# Tuning a minibinder against a YqcC family protein

The target is a YqcC family protein from Alteromonas. Its binding site is built from helices and nearby loops, and mixes aromatic and aliphatic side chains with a few charged ones.

Target sequence: MDQAMQLLNTLEQQLRHAGLWSQHAPVQGVDSHVPFAADIMPFQQWLQFVLLPRLRELCEQDKPLPSMAVAPAAEMYLPDETAIIDTLTQLDRLAAGTEHD

Starting minibinder, 83 residues: MSKFKRNFLGFTKKEQEKIVEMVLEKAKTKPAKEIIKEVEKKLSKRIKKVKKQEGPITKDDQLDVMLFIGLFLKEIKDFKKAN

Predicted starting complex, target first:
Amino acid sequence: MDQAMQLLNTLEQQLRHAGLWSQHAPVQGVDSHVPFAADIMPFQQWLQFVLLPRLRELCEQDKPLPSMAVAPAAEMYLPDETAIIDTLTQLDRLAAGTEHD
Amino acid sequence: MSKFKRNFLGFTKKEQEKIVEMVLEKAKTKPAKEIIKEVEKKLSKRIKKVKKQEGPITKDDQLDVMLFIGLFLKEIKDFKKAN
């Protein structure tokens, strides 16, 4: 619980330090033409506006984190952001609970 | 290994399994970047369809989009390691 929130706060600080933190949220459903591949939100914006708020909400409600593999996506989309990838790796492991892989 | 989530964006379980099969078949010969572009293309088409028929996608759907991509990347990585 507290470990998950600490990782989420660390992720935000890392995004801010890397210059990847956006001031304005993208407008969902208004513009289907996004300037990145597949009309999908840029990965760092997805982290900021989708992942972080949702996981913080779950932590505040004492609910388990979903099974996830976000670090592989970070390796694909933000390959130079080693610190962000490491934090997401820890978060993926925490979400997996007691399983070792 | 990890299991994929239930249906999202109207993808049925059968449709999701077809995407997994495509991903693993292409992983035999193609790099992850190329395969994920095809996955992104399928997701983008489905997102456009859902937006047209049902309106803006939900926050849970937005979460699931990238979680899906991450799971496919993990499956590709695990497949290449095993082969």

The starting binder meets the site mainly through its helix 3, with help from helix 2. Each step alters the working design, meaning the best so far, and is compared with it. All structures and outcomes here are computed predictions, untested by experiment.

## 1. Positions 63 and 69

In helix 3, binder L63 rests against target W46, V50, L51 and R54, while binder I69 grazes target Y77. With L to I at position 63 and I to V at position 69, would the binder hold on more firmly?

Result: No, less firmly, by prediction, and the starting design stays. The variant has no reliably modelled placement. A poorer fit around position 63 is plausible, but the two replacements cannot be judged separately.

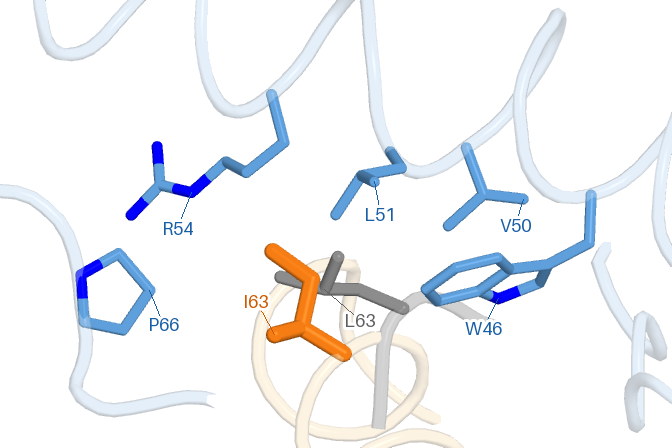
L to I at position 63, with the old side chain gray, the new one orange, and target W46, V50, L51, R54 and P66 blue. Here and below, any dashes link polar atoms that lie close in one sampled model; a bond that most other predictions lack is treated as absent in the text.

## 2. Positions 4 and 75

Neither binder F4, in a loop, nor binder E75, in helix 3, keeps contact with the target. Do F to R at position 4 and E to M at position 75 improve binding, or are they a liability?

Result: They improve predicted binding, and both enter the working design. Neither new residue engages the target, so contacts do not explain the gain, and neither can be credited alone.

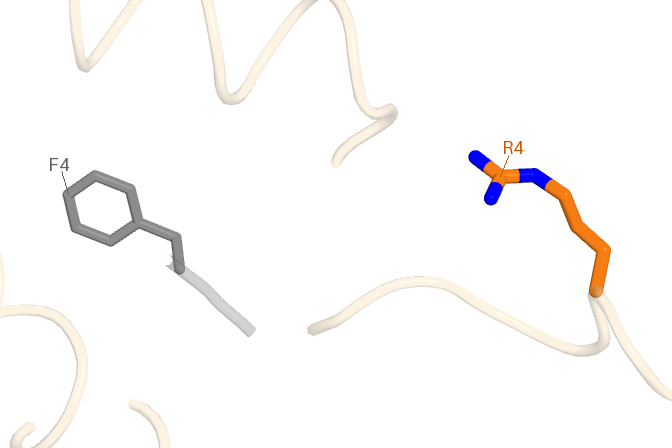
F to R at position 4, with the old binder laid onto the new pose and no target residue near enough to draw.

## 3. Position 14

Binder K14, in helix 1, has no lasting target contact. Is K to E at position 14 worth pursuing for binding?

Result: No, it is predicted to bind worse, so K14 stays. The glutamate also finds no target partner. The charge reversal may matter, but the contacts offer no explanation.

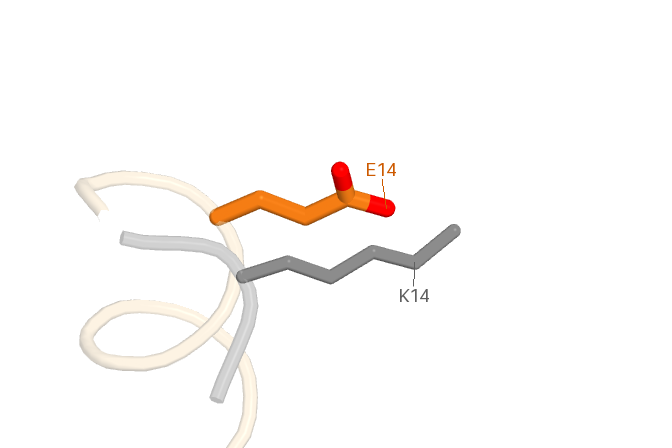
K to E at position 14, with no target residue close enough to show.

## 4. Position 36

Binder I36, in helix 2, brushes target Y77. Would I to R at position 36 give a firmer hold?

Result: No, the predicted hold is far weaker, and I36 stays. The arginine lies against target M76 and Y77, so added contact is not enough. Placing a charge beside these largely nonpolar side chains may cost more than it returns.

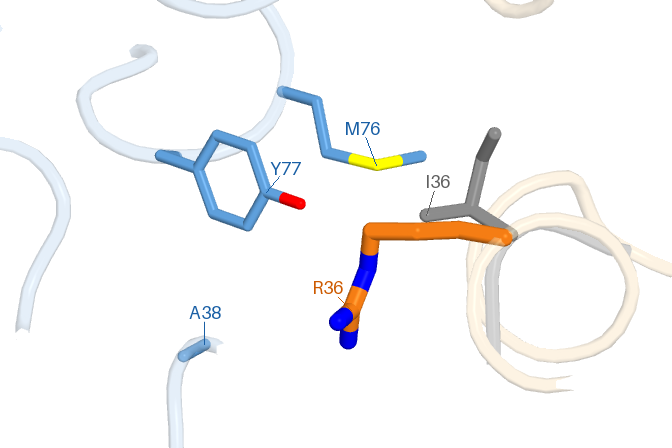
I to R at position 36, beside target A38, M76 and Y77.

## 5. Positions 40 and 70

Binder E40, in helix 2, touches target I40 and hydrogen-bonds to target Y77. Binder G70, in helix 3, skims target A69, P72 and A73. Do E to I at position 40 and G to W at position 70 help binding or hinder it?

Result: They are a large predicted liability and are dropped. No dependable pose emerges. Isoleucine cannot make the side-chain hydrogen bond, and tryptophan may not fit where glycine sits; either or both could be responsible.

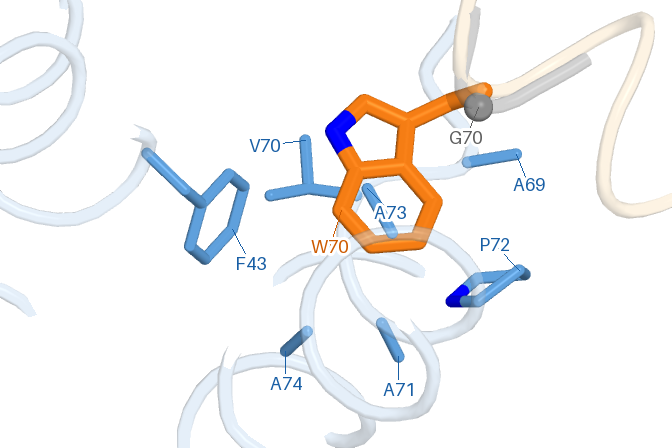
G to W at position 70, laid onto the earlier design's pose, among target residues including F43, A69, P72 and A73.

## 6. Position 59

Binder K59, in helix 3, makes only glancing contact with target V50. Is K to A at position 59 worth pursuing?

Result: No, computed binding is worse, and K59 remains. Alanine grazes target V50 just as lysine does, leaving the loss unexplained by contacts.

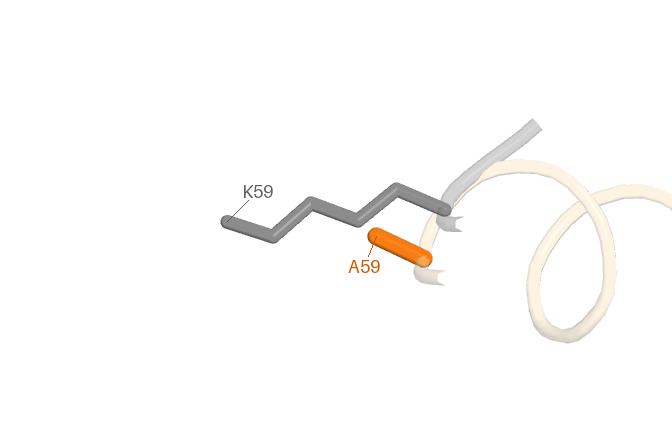
K to A at position 59, with no target residue within drawing distance.

## 7. Position 48

Binder K48, in helix 2, just reaches target A37. With K to R at position 48, would the binder hold on more firmly?

Result: Yes, more firmly in the prediction, and R48 joins the working design. It lies against target D39, forms a salt bridge with it and hydrogen-bonds to the backbone of target P35. Arginine's broad, positive tip probably reaches partners that lysine misses.

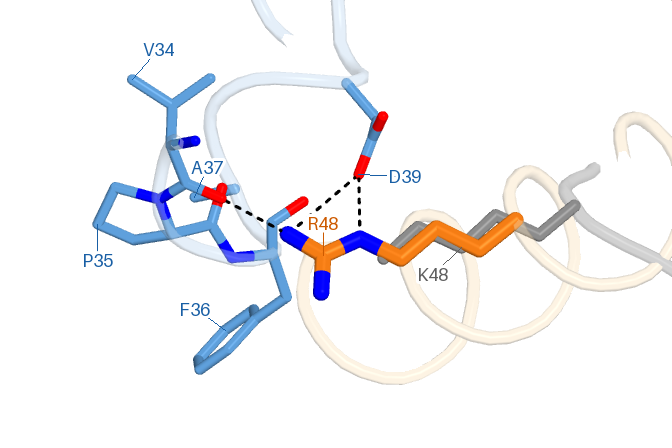
K to R at position 48, near target V34, P35, F36, A37 and D39.

## 8. Position 73

Binder L73, in helix 3, nestles against target P72, A73 and M76. Does L to E at position 73 improve binding, or is it a liability?

Result: It is a severe predicted liability, so L73 stays. The variant cannot be placed on the target with confidence. This nonpolar patch likely offers a carboxylate nothing to replace the water it must shed.

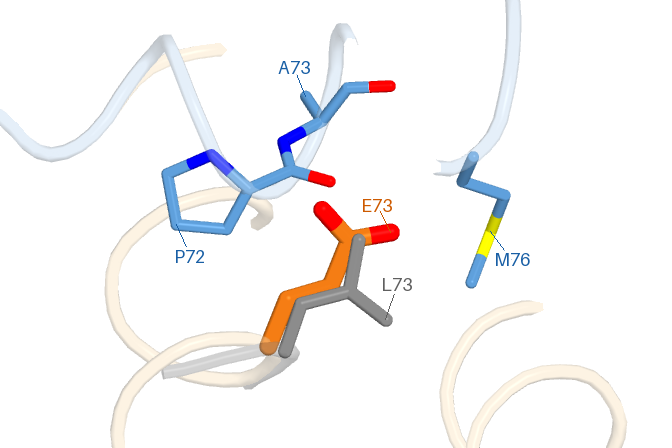
L to E at position 73, with target P72, A73 and M76.

## 9. Position 48

Binder R48 engages target D39 and the backbone of target P35. Is R to W at position 48 worth pursuing for binding?

Result: No, it is expected to bind worse, and R48 is kept. Tryptophan finds no stable contact and the pose shifts. Binder E40 parts from target I40, and binder I47 and K51 lose their packing and salt bridge, respectively, with target D39. Arginine's polar links apparently help seat helix 2.

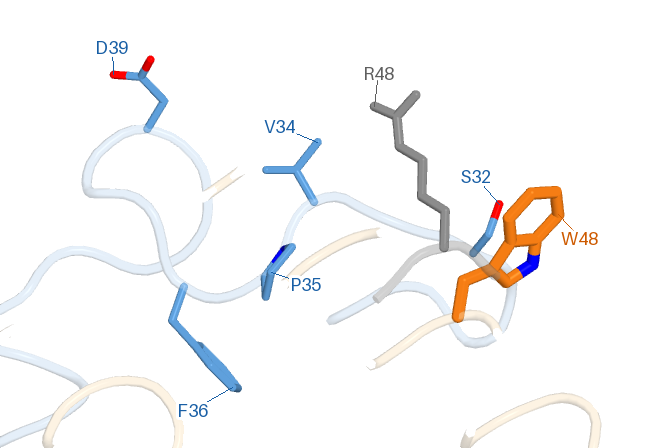
R to W at position 48, near target S32, V34, P35, F36 and D39.

## 10. Position 40

Binder E40 reaches from helix 2 to touch target I40 and hydrogen-bond to target Y77. Would E to D at position 40 tighten the hold?

Result: No, the modelled hold is much weaker, so E40 stays. Aspartate instead meets target P35 and F36, hydrogen-bonding to the latter's backbone. Binder I36 and L67 gain contact with target M76 and P66, respectively, but binder I47 and R48 lose their contacts with target D39, salt bridge included. Since the charge is unchanged, glutamate's extra reach seems to matter.

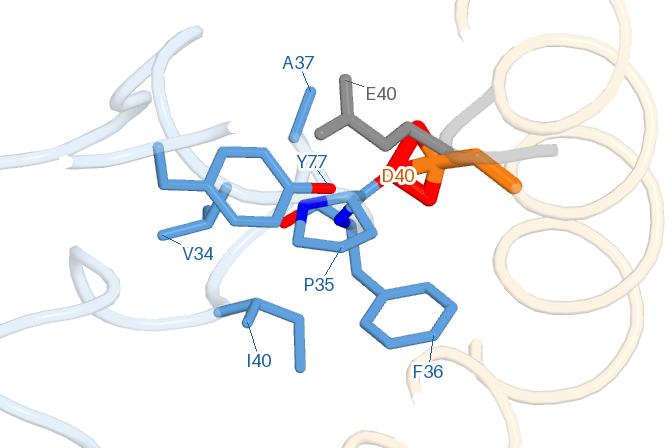
E to D at position 40, with target residues including P35, F36, I40 and Y77.

## 11. Position 72

Binder F72, in helix 3, makes no persistent contact with the target. Does F to L at position 72 help binding or hinder it?

Result: It greatly improves predicted binding, and L72 enters the working design. Leucine has no steady target contact either. Elsewhere, binder K59 gains a hydrogen bond to the backbone of target F49, binder E40 leaves target I40, and binder K51 loses its salt bridge with target D39. The smaller side chain may let the binder's helices settle differently, though the contacts do not explain so large a gain.

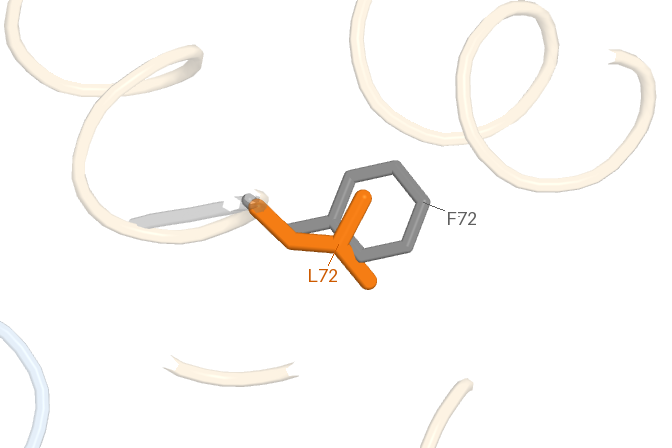
F to L at position 72, with no target residue near enough to appear.

## 12. Position 51

Binder K51, in helix 2, hydrogen-bonds to the backbone of target D39. Is K to M at position 51 worth pursuing?

Result: No, predicted binding is far worse, and K51 stays. Methionine rests on target Q28 instead. It has similar length but lacks the charged amino group, suggesting that lysine's polar tip is what counts.

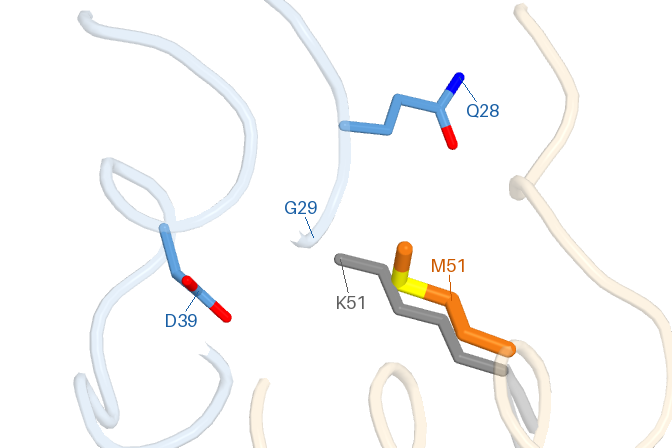
K to M at position 51, near target Q28, G29 and D39.

## 13. Position 63

Binder L63 now sits against target V50 and R54. With L to V at position 63, would the binder hold on more firmly?

Result: No, far less firmly by prediction, so L63 remains. Valine reaches only target V50. Binder K59 loses its hydrogen bond to target F49, and binder L67 comes off target W46. Valine, like the isoleucine in step 1, branches next to the backbone, which may suit both this helix and this surface less well than leucine's shape.

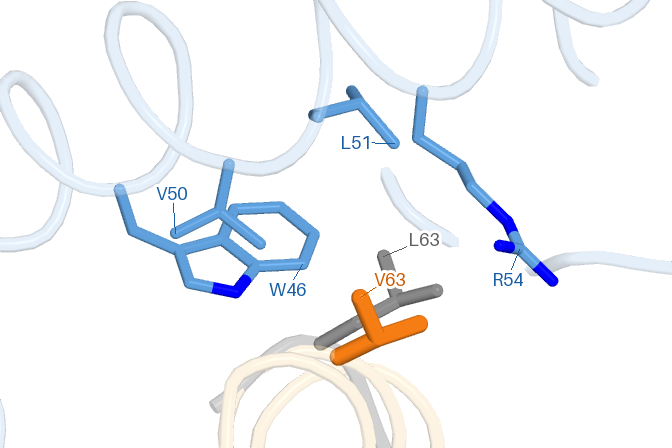
L to V at position 63, with target W46, V50, L51 and R54.

## 14. Position 71

Binder L71, in helix 3, by now only brushes target A69. Does L to N at position 71 improve binding, or is it a liability?

Result: Neither; it is predicted to be about neutral, and the working design keeps L71. Asparagine lightly touches target M68 and A69. Such marginal contact probably contributes little with either side chain.

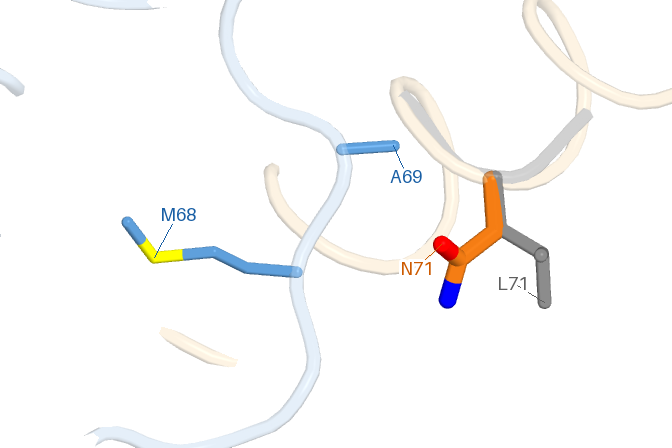
L to N at position 71, beside target M68 and A69.

## 15. Position 65

Binder V65, in helix 3, leans on target F36. Is V to W at position 65 worth pursuing for binding?

Result: No, it is computed to bind far worse, and V65 stays. Tryptophan contacts target I40, M41 and W46 instead. Binder I36 picks up target M76, while binder K59 loses its hydrogen bond to target F49. The bulky ring probably disturbs a fit that the compact valine allows.

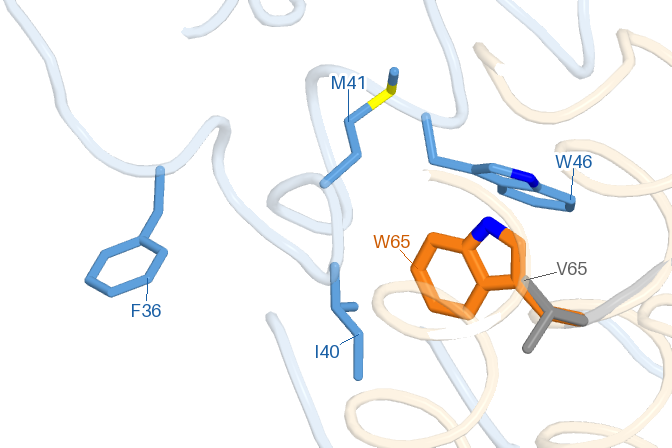
V to W at position 65, among target F36, I40, M41 and W46.

## 16. Positions 70 and 74

In helix 3, binder G70 skims target A69, P72 and A73, and binder K74 rests on target A69. Would G to R at position 70 with K to Q at position 74 give a firmer hold?

Result: No, the predicted hold is far weaker, and neither is kept. The variant's placement is uncertain. As in step 5, a large residue at position 70 may block the helix's close approach, although neither step isolates that replacement.

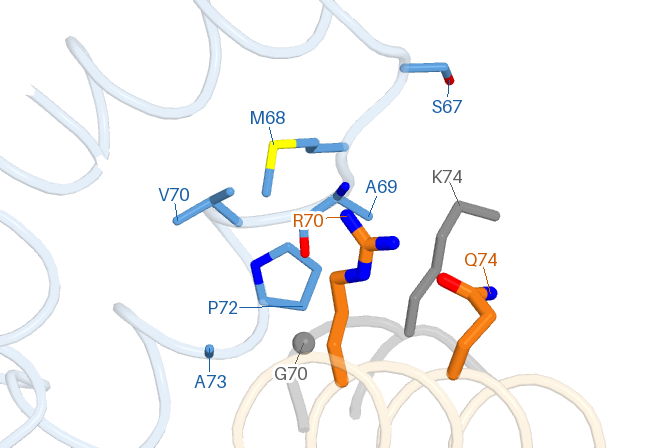
G to R at position 70 and K to Q at position 74, near target S67, M68, A69, V70, P72 and A73.

## 17. Position 69

Binder I69, in helix 3, now fits against target F36 and Y77. Does I to Y at position 69 help binding or hinder it?

Result: It is a major predicted liability, so I69 stays. Tyrosine keeps both partners and adds a hydrogen bond to target Y77. Binder I36 and Q62 gain contact with target M76 and I40, respectively, but binder K33 leaves target M76 and binder M66 leaves target Y77. The ring may displace its neighbours at a cost the new bond cannot repay.

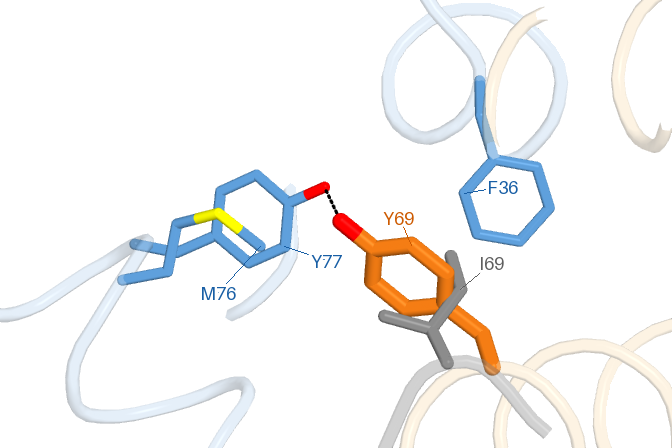
I to Y at position 69, with target F36, M76 and Y77.

## The final design

The best design is the one from step 11, predicted to bind far better than the start. It carries F to R at position 4, K to R at position 48, F to L at position 72 and E to M at position 75.

Final sequence: MSKRKRNFLGFTKKEQEKIVEMVLEKAKTKPAKEIIKEVEKKLSKRIRKVKKQEGPITKDDQLDVMLFIGLLLKMIKDFKKAN

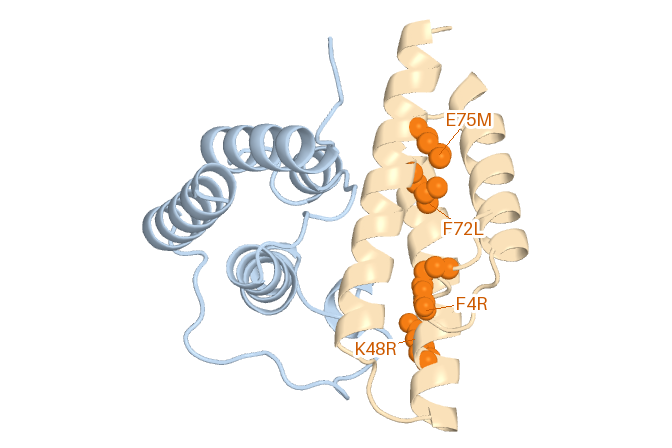
The whole final complex, with the target pale blue, the binder pale orange and side chains that differ from the start as orange spheres.

## What does this target want from a binder?

The predictions favor a closely fitted nonpolar face on helix 3: leucine at position 63 against target V50 and R54, compact valine at 65 on target F36, isoleucine at 69 on target F36 and Y77, and leucine at 73 on target P72, A73 and M76. Glycine at 70 appears to suit the close approach, though it is only tested alongside other replacements. Binder Q62, M66 and L67 meet target W46, and binder D60 and K77 form salt bridges with target R54 and E75, respectively; these positions are never varied.

On helix 2, the predictions favor long polar side chains: glutamate at position 40 to hydrogen-bond to target Y77, arginine at 48 to pair with target D39, and lysine at 51 to reach that residue's backbone. Away from direct contact, they favor binder L72, K14, and R4 together with M75, for reasons that remain unclear.

The predictions argue against charge at binder positions 36 and 73, large rings at 48, 65 and 69, and shorter side chains at 40, 59 and 63. An added contact or hydrogen bond does not ensure better predicted binding, so each replacement is best judged together with what happens to its neighbours.